Computed Variants of a Nanobody Against a Bacterial Sugar Transporter Subunit

The target is the IIB subunit of a PTS sugar transporter from Bacillaceae, part of a bacterial system that couples sugar uptake to phosphorylation. The sequence shown may be one domain of it. The binder is a nanobody of 122 residues, numbered here straight along the chain rather than by an antibody scheme.

Target sequence: MKILLCCAAGMSTSIIVKKMQASAESQGKQYMIKAVDQGKAEDDIKDCDVVLLGPQIRFSLPRFQELGKQYNVPVEVINQMHYGMCNGEAILQHAESMVSKA

Starting binder sequence: QVQLVETGGGLVQAGGSLRLSCAASGNIFSGSNMGWYRQAPGKQRELVAAILITGITDYADSVQGRFTISRDNAKNAVYLQMNSLTPEDTAVYFCNALAIYPGPPEEFYDYWGQGTQVTVSS

The two are predicted to dock like this:
Amino acid sequence: MKILLCCAAGMSTSIIVKKMQASAESQGKQYMIKAVDQGKAEDDIKDCDVVLLGPQIRFSLPRFQELGKQYNVPVEVINQMHYGMCNGEAILQHAESMVSKA
Amino acid sequence: QVQLVETGGGLVQAGGSLRLSCAASGNIFSGSNMGWYRQAPGKQRELVAAILITGITDYADSVQGRFTISRDNAKNAVYLQMNSLTPEDTAVYFCNALAIYPGPPEEFYDYWGQGTQVTVSS
């Protein structure tokens, strides 16, 4: 599974990616997890299975959902407390639920 | 060597209240996002309340309106006021501090307490 995280420009999400990867590895899963700022997301959305948006860019959700629709890619916003506490396990579970819905 | 210590747990009857406290042995709270997690036997640990360094608070749906998180940076402490408790709130409650250091490289440190038992009897 390929997961794309889109965050506000200039934000680092390295710890969220690391914690999501650690959670996936503890379950024996090999997911590709990539973070980009929202200005660069259009190049990557076509090659991923799900898109999660940081809560700071929630207003961009309709635009990203429209773009994701072109490639049959679901797009949702990360829960604010999961994001703020870098709860990689909860964010990974959220991404997994999005694939099972499709 | 930062250590977080939770206090205020115990046995309470349904409908009752408890106030949990989390104190640090170092001065980390003003620069940290703070959270309360809980874990019932045989269940996954869940984040139930968070207070960010910006002052924004948020809660799991299961506790919204009943639990209140607060912090006192002068006392280096965070609190969880738990009202209208039910047996479903029975769990070990853990305090977590996420300290964020900007820079190259960006660094994060998690600090966890040992947990305090909350038991709600019917």

The target site joins two helical stretches. One holds Met11, Ser12, Ser14, Ile15, Lys18 and Lys19; the other holds Gln80, Met81, His82, Gly84, Met85, Glu89 and Gln93. Loop residues Gly10, Cys86 and Asn87 lie close by. The surface is thus a mix of greasy methionine and isoleucine, positive lysine and small polar groups.

Structures and outcomes here are both computed, not measured in any assay. Each variant is compared with the reference, the best binder so far. The first reference is the starting binder, whose placement on the target the model cannot settle, so its contacts are unknown.

Variant 1 carries p.Phe108Leu and p.Asp110Ser, both in CDR3. What the old side chains touch is unknown. For this pair, the model expects binding to hold, and the reference stays. Leu108 now lies against the target's Ile15 and Lys19, while Ser110 finds no lasting partner. Leucine is greasy enough to suit Ile15, but the contacts do not show why the balance comes out even.

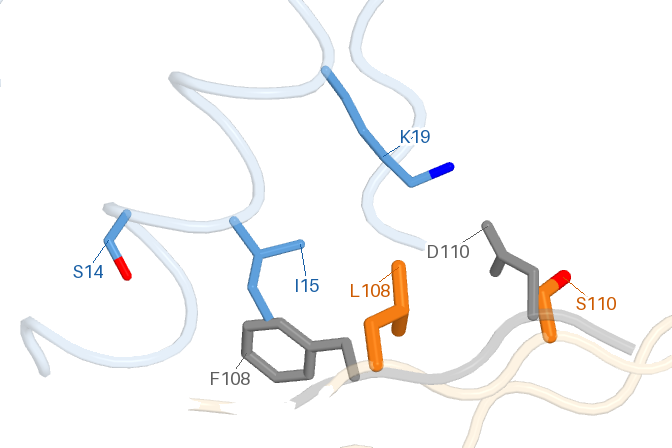
Binder mutations p.Phe108Leu and p.Asp110Ser near target Ser14, Ile15 and Lys19, with old side chains gray, new ones orange and target residues blue. Throughout, dashed lines are the polar contacts of just the one model drawn; the text counts only contacts that most of the models share.

Variant 2 pairs p.Met34Gln in CDR1 with p.Ala50Phe in CDR2. The first swaps a greasy side chain for a polar one; the second puts a large aromatic ring in place of a methyl group. Given these mutations, the variant is expected to equal the reference in binding the target, so nothing is carried forward. The model offers no dependable pose before or after, and the result goes unexplained.

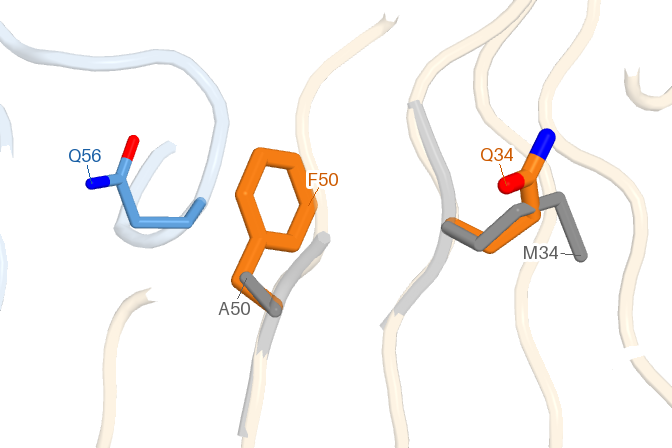
Binder mutations p.Ala50Phe and p.Met34Gln near target Gln56, with the old binder laid onto the new pose.

Variant 3 combines p.Ala50Leu in CDR2 with p.Leu98Met in CDR3. Both new side chains are greasy, and the old ones have no known contacts. There is reason to expect that the pair makes binding to the target weaker, so the reference is kept. With neither binder placed reliably, the contacts cannot say which mutation matters, or why.

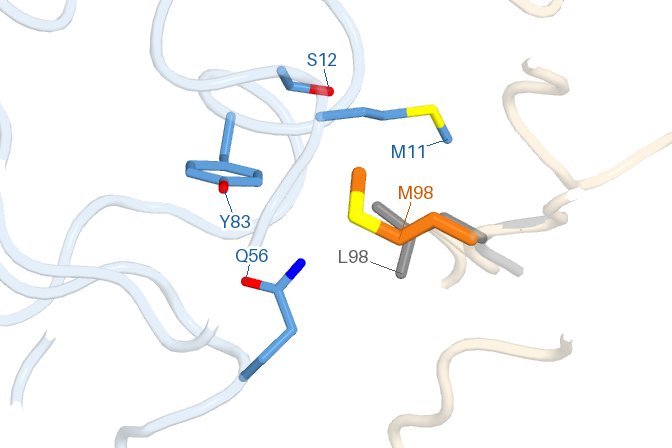
Binder mutation p.Leu98Met near target Met11, Ser12, Gln56 and Tyr83, with the old binder laid onto the new pose.

Variant 4 changes CDR3 twice, with p.Glu106Asp and p.Phe108Tyr. One shortens an acid; the other adds a hydroxyl to an aromatic ring. As for this pair, the binder ends up binding better, by prediction, and becomes the new reference. Asp106 sits against the target's Met11, and Tyr108 covers Ile15 and Lys19. An aromatic ring plausibly suits that mix of greasy and charged surface, but the two mutations share the credit.

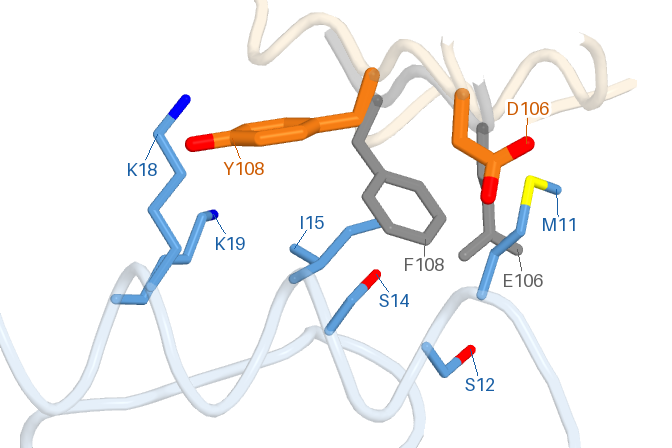
Binder mutations p.Phe108Tyr and p.Glu106Asp near target Met11, Ser12, Ser14, Ile15, Lys18 and Lys19.

Variant 5 joins p.Ala50Leu in CDR2 to p.Tyr108Lys in CDR3. In the reference, Ala50 rests on the target's Met81 and Met85, and Tyr108 on Ile15 and Lys19. As a result of these mutations, predicted affinity toward the target is lost, and by a wide margin; the reference stands. No trustworthy pose remains. Lys108 would bring a positive charge towards Lys19, a likely handicap, though Leu50 may share the blame.

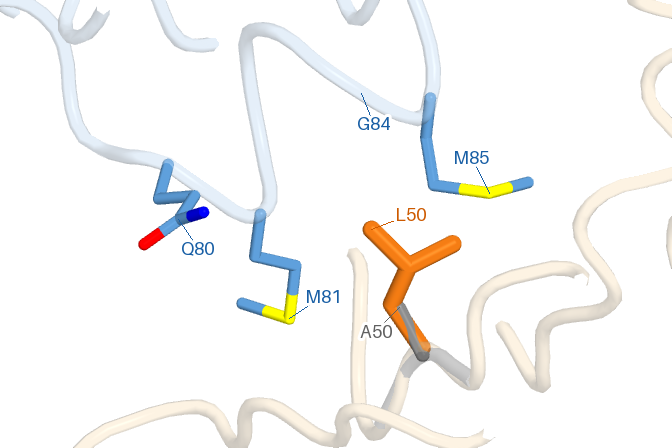
Binder mutation p.Ala50Leu near target Gln80, Met81, Gly84 and Met85, with the variant laid onto the earlier pose.

Variant 6 carries p.Asn33Leu in CDR1 and p.Tyr59Val in CDR2. The side chain of Asn33 hydrogen-bonds to the backbone of the target's Gly84, while Tyr59 only grazes Met81. The binder is changed by both mutations, and what follows for binding is a large predicted impairment, so neither is kept. The pose is no longer reliable. Leucine cannot replace the hydrogen bond, which may explain part of the loss, but the pair is not separated.

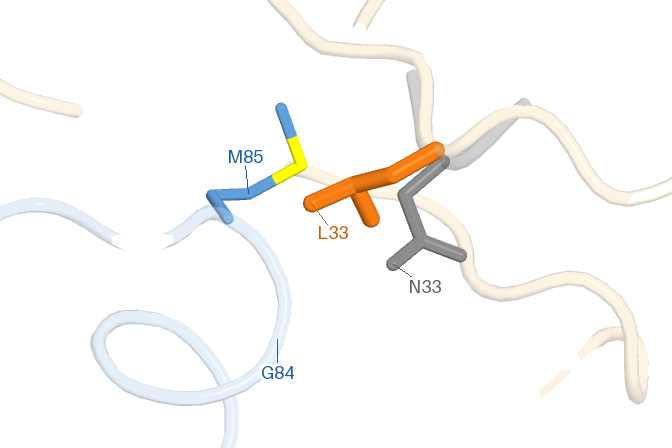
Binder mutation p.Asn33Leu near target Gly84 and Met85, with the variant laid onto the earlier pose.

Variant 7 tests p.Tyr108Asp alone. The tyrosine it removes covers the target's Ile15 and Lys19. For this mutation, the model expects binding to fall steeply, and the reference is unchanged. The interface can no longer be placed with confidence. Aspartate is opposite in charge to Lys19, yet it is small and has no ring to cover Ile15, so the lost aromatic surface is the likelier reason.

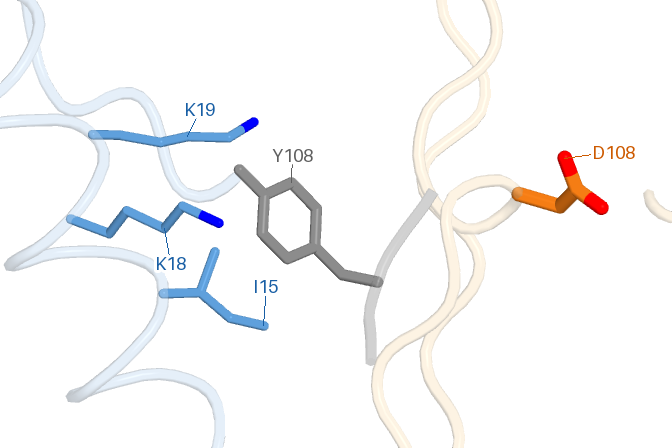
Binder mutation p.Tyr108Asp near target Ile15, Lys18 and Lys19, with the variant laid onto the earlier pose.

Variant 8 makes a single CDR3 mutation, p.Ile100Tyr. Ile100 nestles against the target's Met11 and Ile15, a greasy patch. Given this mutation, the variant is expected to fall short of the reference in binding the target, and Ile100 is retained. The model loses its firm placement. Tyrosine is bulkier and more polar than isoleucine, which may suit this patch less well.

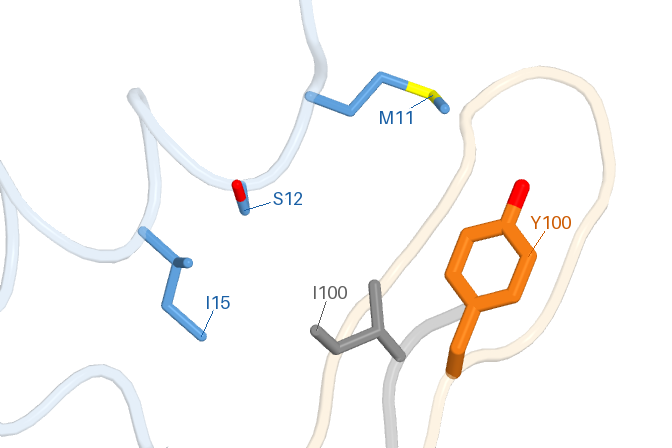
Binder mutation p.Ile100Tyr near target Met11, Ser12 and Ile15.

Variant 9 pairs p.Gly35Leu in CDR1 with p.Asp58Gly in CDR2. Gly35 makes only slight contact with the target's Met85, and Asp58 lies against Met81. There is reason to expect that the two together make binding to the target much weaker, so the reference stays. No secure pose survives. Leu35 adds bulk where there was none and Gly58 removes a side chain; either could contribute.

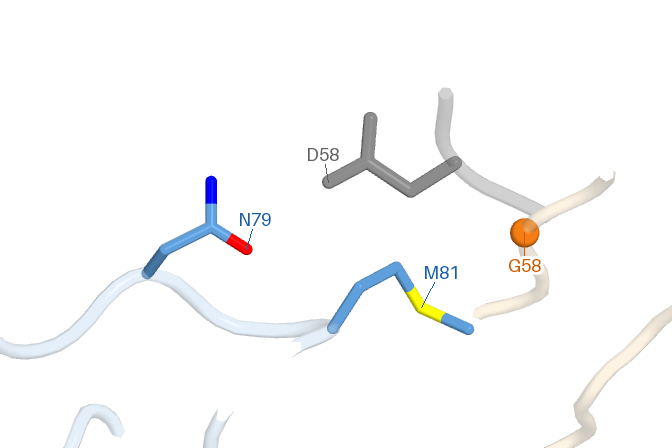
Binder mutation p.Asp58Gly near target Asn79 and Met81.

Variant 10 carries only p.Tyr108Arg, again replacing the ring that rests on the target's Ile15 and Lys19. As for this mutation, the binder ends up binding far worse, by prediction, and Tyr108 remains in the reference. The contacts cannot be placed reliably. Arginine is long but lacks the aromatic ring, and its positive charge is a probable mismatch beside Lys19.

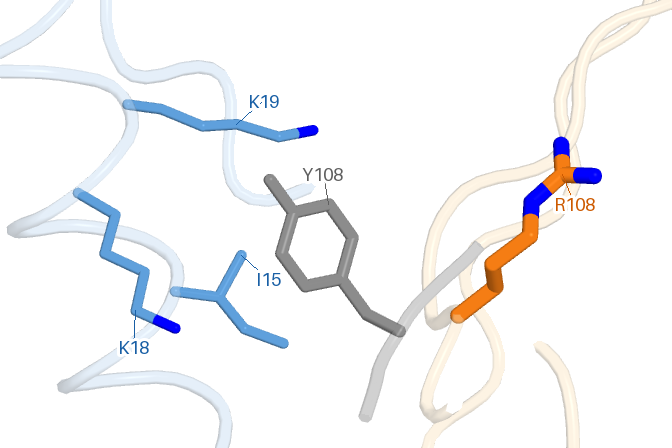
Binder mutation p.Tyr108Arg near target Ile15, Lys18 and Lys19.

Variant 11 makes one CDR2 mutation, p.Asp58Phe. The old aspartate lies against the target's Met81. As a result of this mutation, predicted affinity toward the target is gained, and Phe58 enters the reference. The new ring covers Gln80 as well as Met81. A large greasy side chain is likely a better partner for methionine than a charged one, and here the mutation stands alone, so the predicted gain is its own.

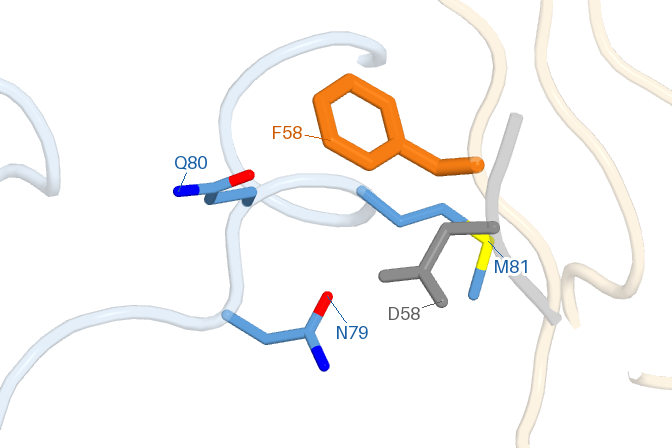
Binder mutation p.Asp58Phe near target Asn79, Gln80 and Met81.

Variant 12 places p.Ala99Arg beside p.Ile100Met in CDR3. Ala99 has no lasting contact with the target, whereas Ile100 sits on Met11 and Ile15. The binder is changed by this pair, and what follows for binding is predicted enhancement; both mutations join the reference. Met100 keeps its predecessor's two partners, and Arg99 still touches nothing steadily. The backbone of Asp106 gains a hydrogen bond to the target's Lys18, which may help, but the two mutations cannot be told apart.

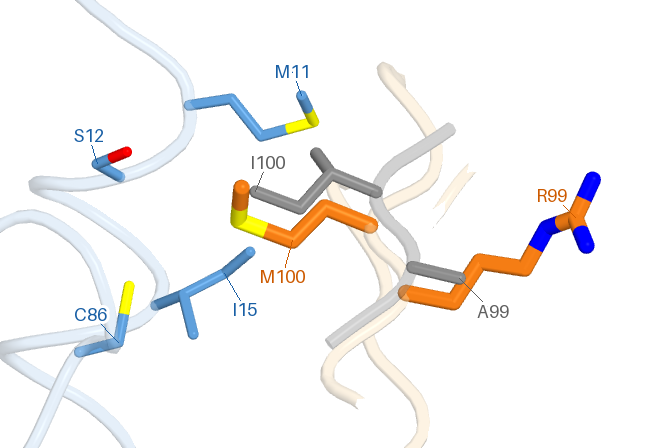
Binder mutations p.Ile100Met and p.Ala99Arg near target Met11, Ser12, Ile15 and Cys86.

Variant 13 combines p.Gly35Leu in CDR1 with p.Leu52His in CDR2. Gly35 lightly meets the target's Met85, and Leu52 rests on Gly84. For this pair, the model expects binding to fall by a large margin, and the reference holds its place. The pose becomes uncertain. Added bulk at 35 and a more polar ring at 52 are both plausible causes, and nothing here separates them.

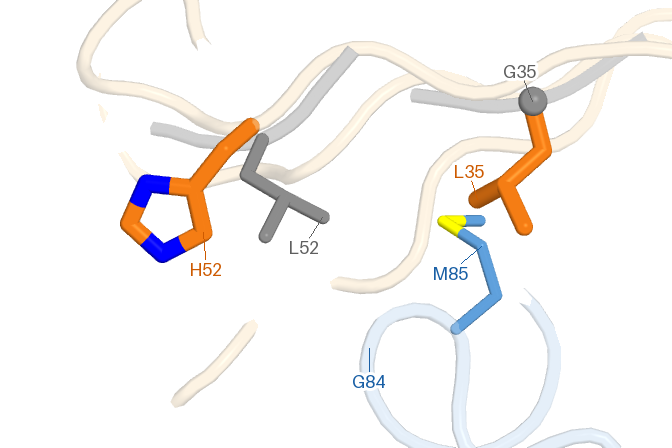
Binder mutations p.Leu52His and p.Gly35Leu near target Gly84 and Met85, with the variant laid onto the earlier pose.

Variant 14 carries p.Asp106Leu. The old residue lies against the target's Met11, hydrogen-bonds to Ser14, and forms a backbone hydrogen bond to Lys18. Given this mutation, the variant is expected to fall short of the reference in binding the target, so Asp106 stays. Leu106 meets both Met11 and Ile15, but the two hydrogen bonds disappear. Extra greasy contact apparently does not repay the lost polar ones.

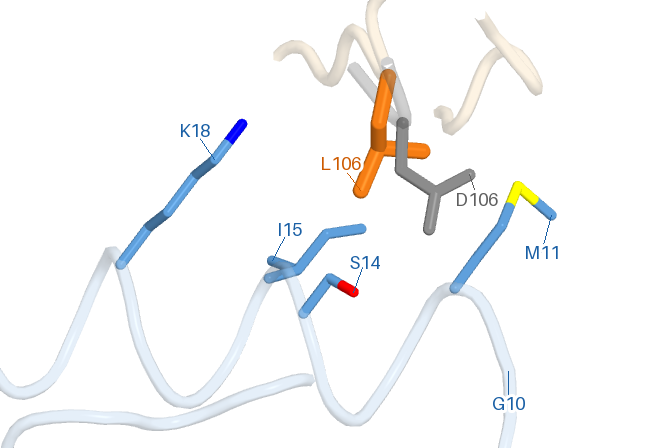
Binder mutation p.Asp106Leu near target Gly10, Met11, Ser14, Ile15 and Lys18.

Variant 15 pairs p.Phe58Tyr in CDR2 with p.Tyr108Arg in CDR3. Phe58 covers the target's Gln80 and Met81; Tyr108 covers Ile15 and Lys19. There is reason to expect that the pair makes binding to the target weaker, and neither mutation is kept. Tyr58 holds both old partners, but Arg108 has no steady one. The binder's Tyr109 moves onto Ile15, while Met100 loses Met11 and Ile15 and the Asp106 backbone bond to Lys18 vanishes. The losses centre on CDR3, in keeping with the earlier arginine at 108.

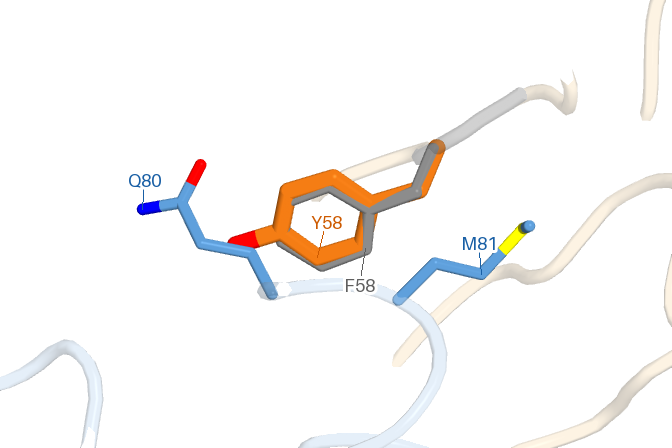
Binder mutation p.Phe58Tyr near target Gln80 and Met81.

Variant 16 has the single mutation p.Asp110His. Asp110 forms a salt bridge with the target's Lys19. As for this mutation, the binder ends up binding far worse, by prediction, and the aspartate is retained. His110 rests on Lys19 and its side chain hydrogen-bonds to the backbone of Met85, while the binder's Leu47 reaches His82. Yet the salt bridge is gone and Tyr108 no longer touches Lys19. Losing the negative charge opposite lysine is the likely cost.

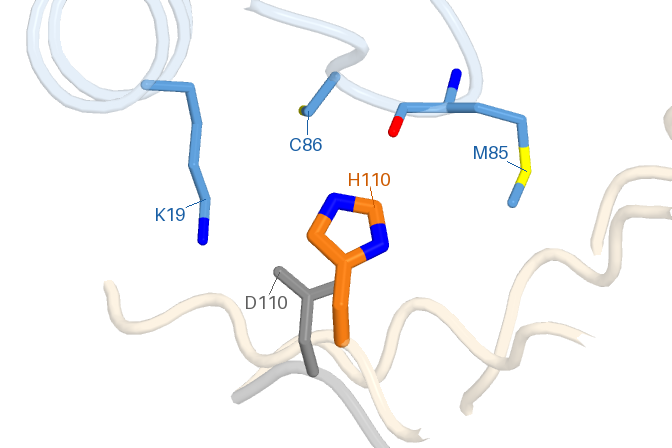
Binder mutation p.Asp110His near target Lys19, Met85 and Cys86.

Variant 17 joins p.Leu98Ile to p.Asp110Ser, both in CDR3. Leu98 lies on the target's Met85 and Cys86, and Asp110 holds the salt bridge with Lys19. As a result of these mutations, predicted affinity toward the target is lost, again heavily, and the reference is unchanged. Ile98 keeps both partners, but Ser110 hardly meets Lys19. The binder's Leu47 gains His82 and Asn96 gains Met85, while Met100 loses Met11 and the Asp106 backbone bond to Lys18 breaks. The missing charge pair is a likely factor, though Ile98 is not cleared.

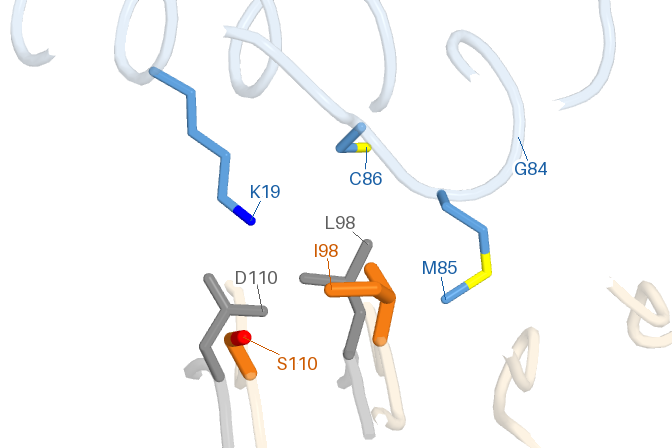
Binder mutations p.Leu98Ile and p.Asp110Ser near target Lys19, Gly84, Met85 and Cys86.

The best binder overall is therefore variant 12, which unites p.Asp58Phe, p.Ala99Arg, p.Ile100Met, p.Glu106Asp and p.Phe108Tyr. It is predicted to bind far better than the starting binder, and its interface is modelled with confidence.

Final binder sequence: QVQLVETGGGLVQAGGSLRLSCAASGNIFSGSNMGWYRQAPGKQRELVAAILITGITFYADSVQGRFTISRDNAKNAVYLQMNSLTPEDTAVYFCNALRMYPGPPDEYYDYWGQGTQVTVSS

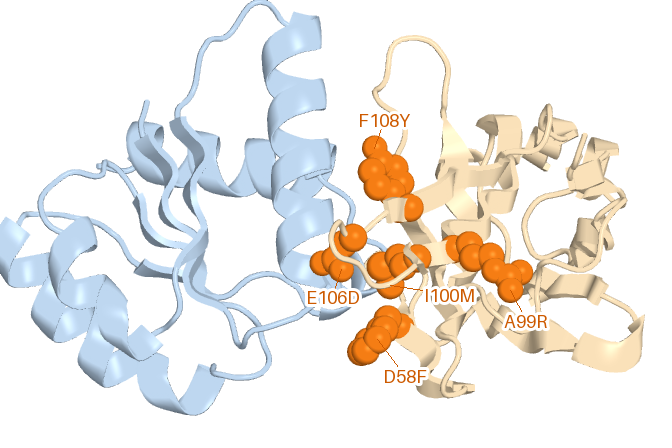
The whole final complex, with the target pale blue, the binder pale orange and the side chains that differ from the start shown as orange spheres.

What does this target want from a binder? Beside its Ile15 and Lys19, the predictions favor tyrosine at binder position 108; aspartate and arginine each fail there alone. Position 110 should carry an acid to pair with Lys19: histidine alone is predicted to be costly, and serine does badly once the pose is settled, though in company with another mutation. At 106, aspartate, with its hydrogen bonds to Ser14 and Lys18, is favored over leucine.

The greasy patches want greasy partners of the right shape. Position 100 accepts isoleucine or methionine against Met11 and Ile15, but not tyrosine. Position 58 gains from phenylalanine over Gln80 and Met81; tyrosine keeps those contacts, but its own effect is unknown.

Around Gly84, Met85 and Cys86, the predictions favor leaving Asn33, Gly35, Ala50, Leu52 and Leu98 alone. That advice is softer, because every mutation there came with another. What to avoid is clearer: positive charge near Lys19, and trading a polar contact for grease where the target offers a hydrogen bond.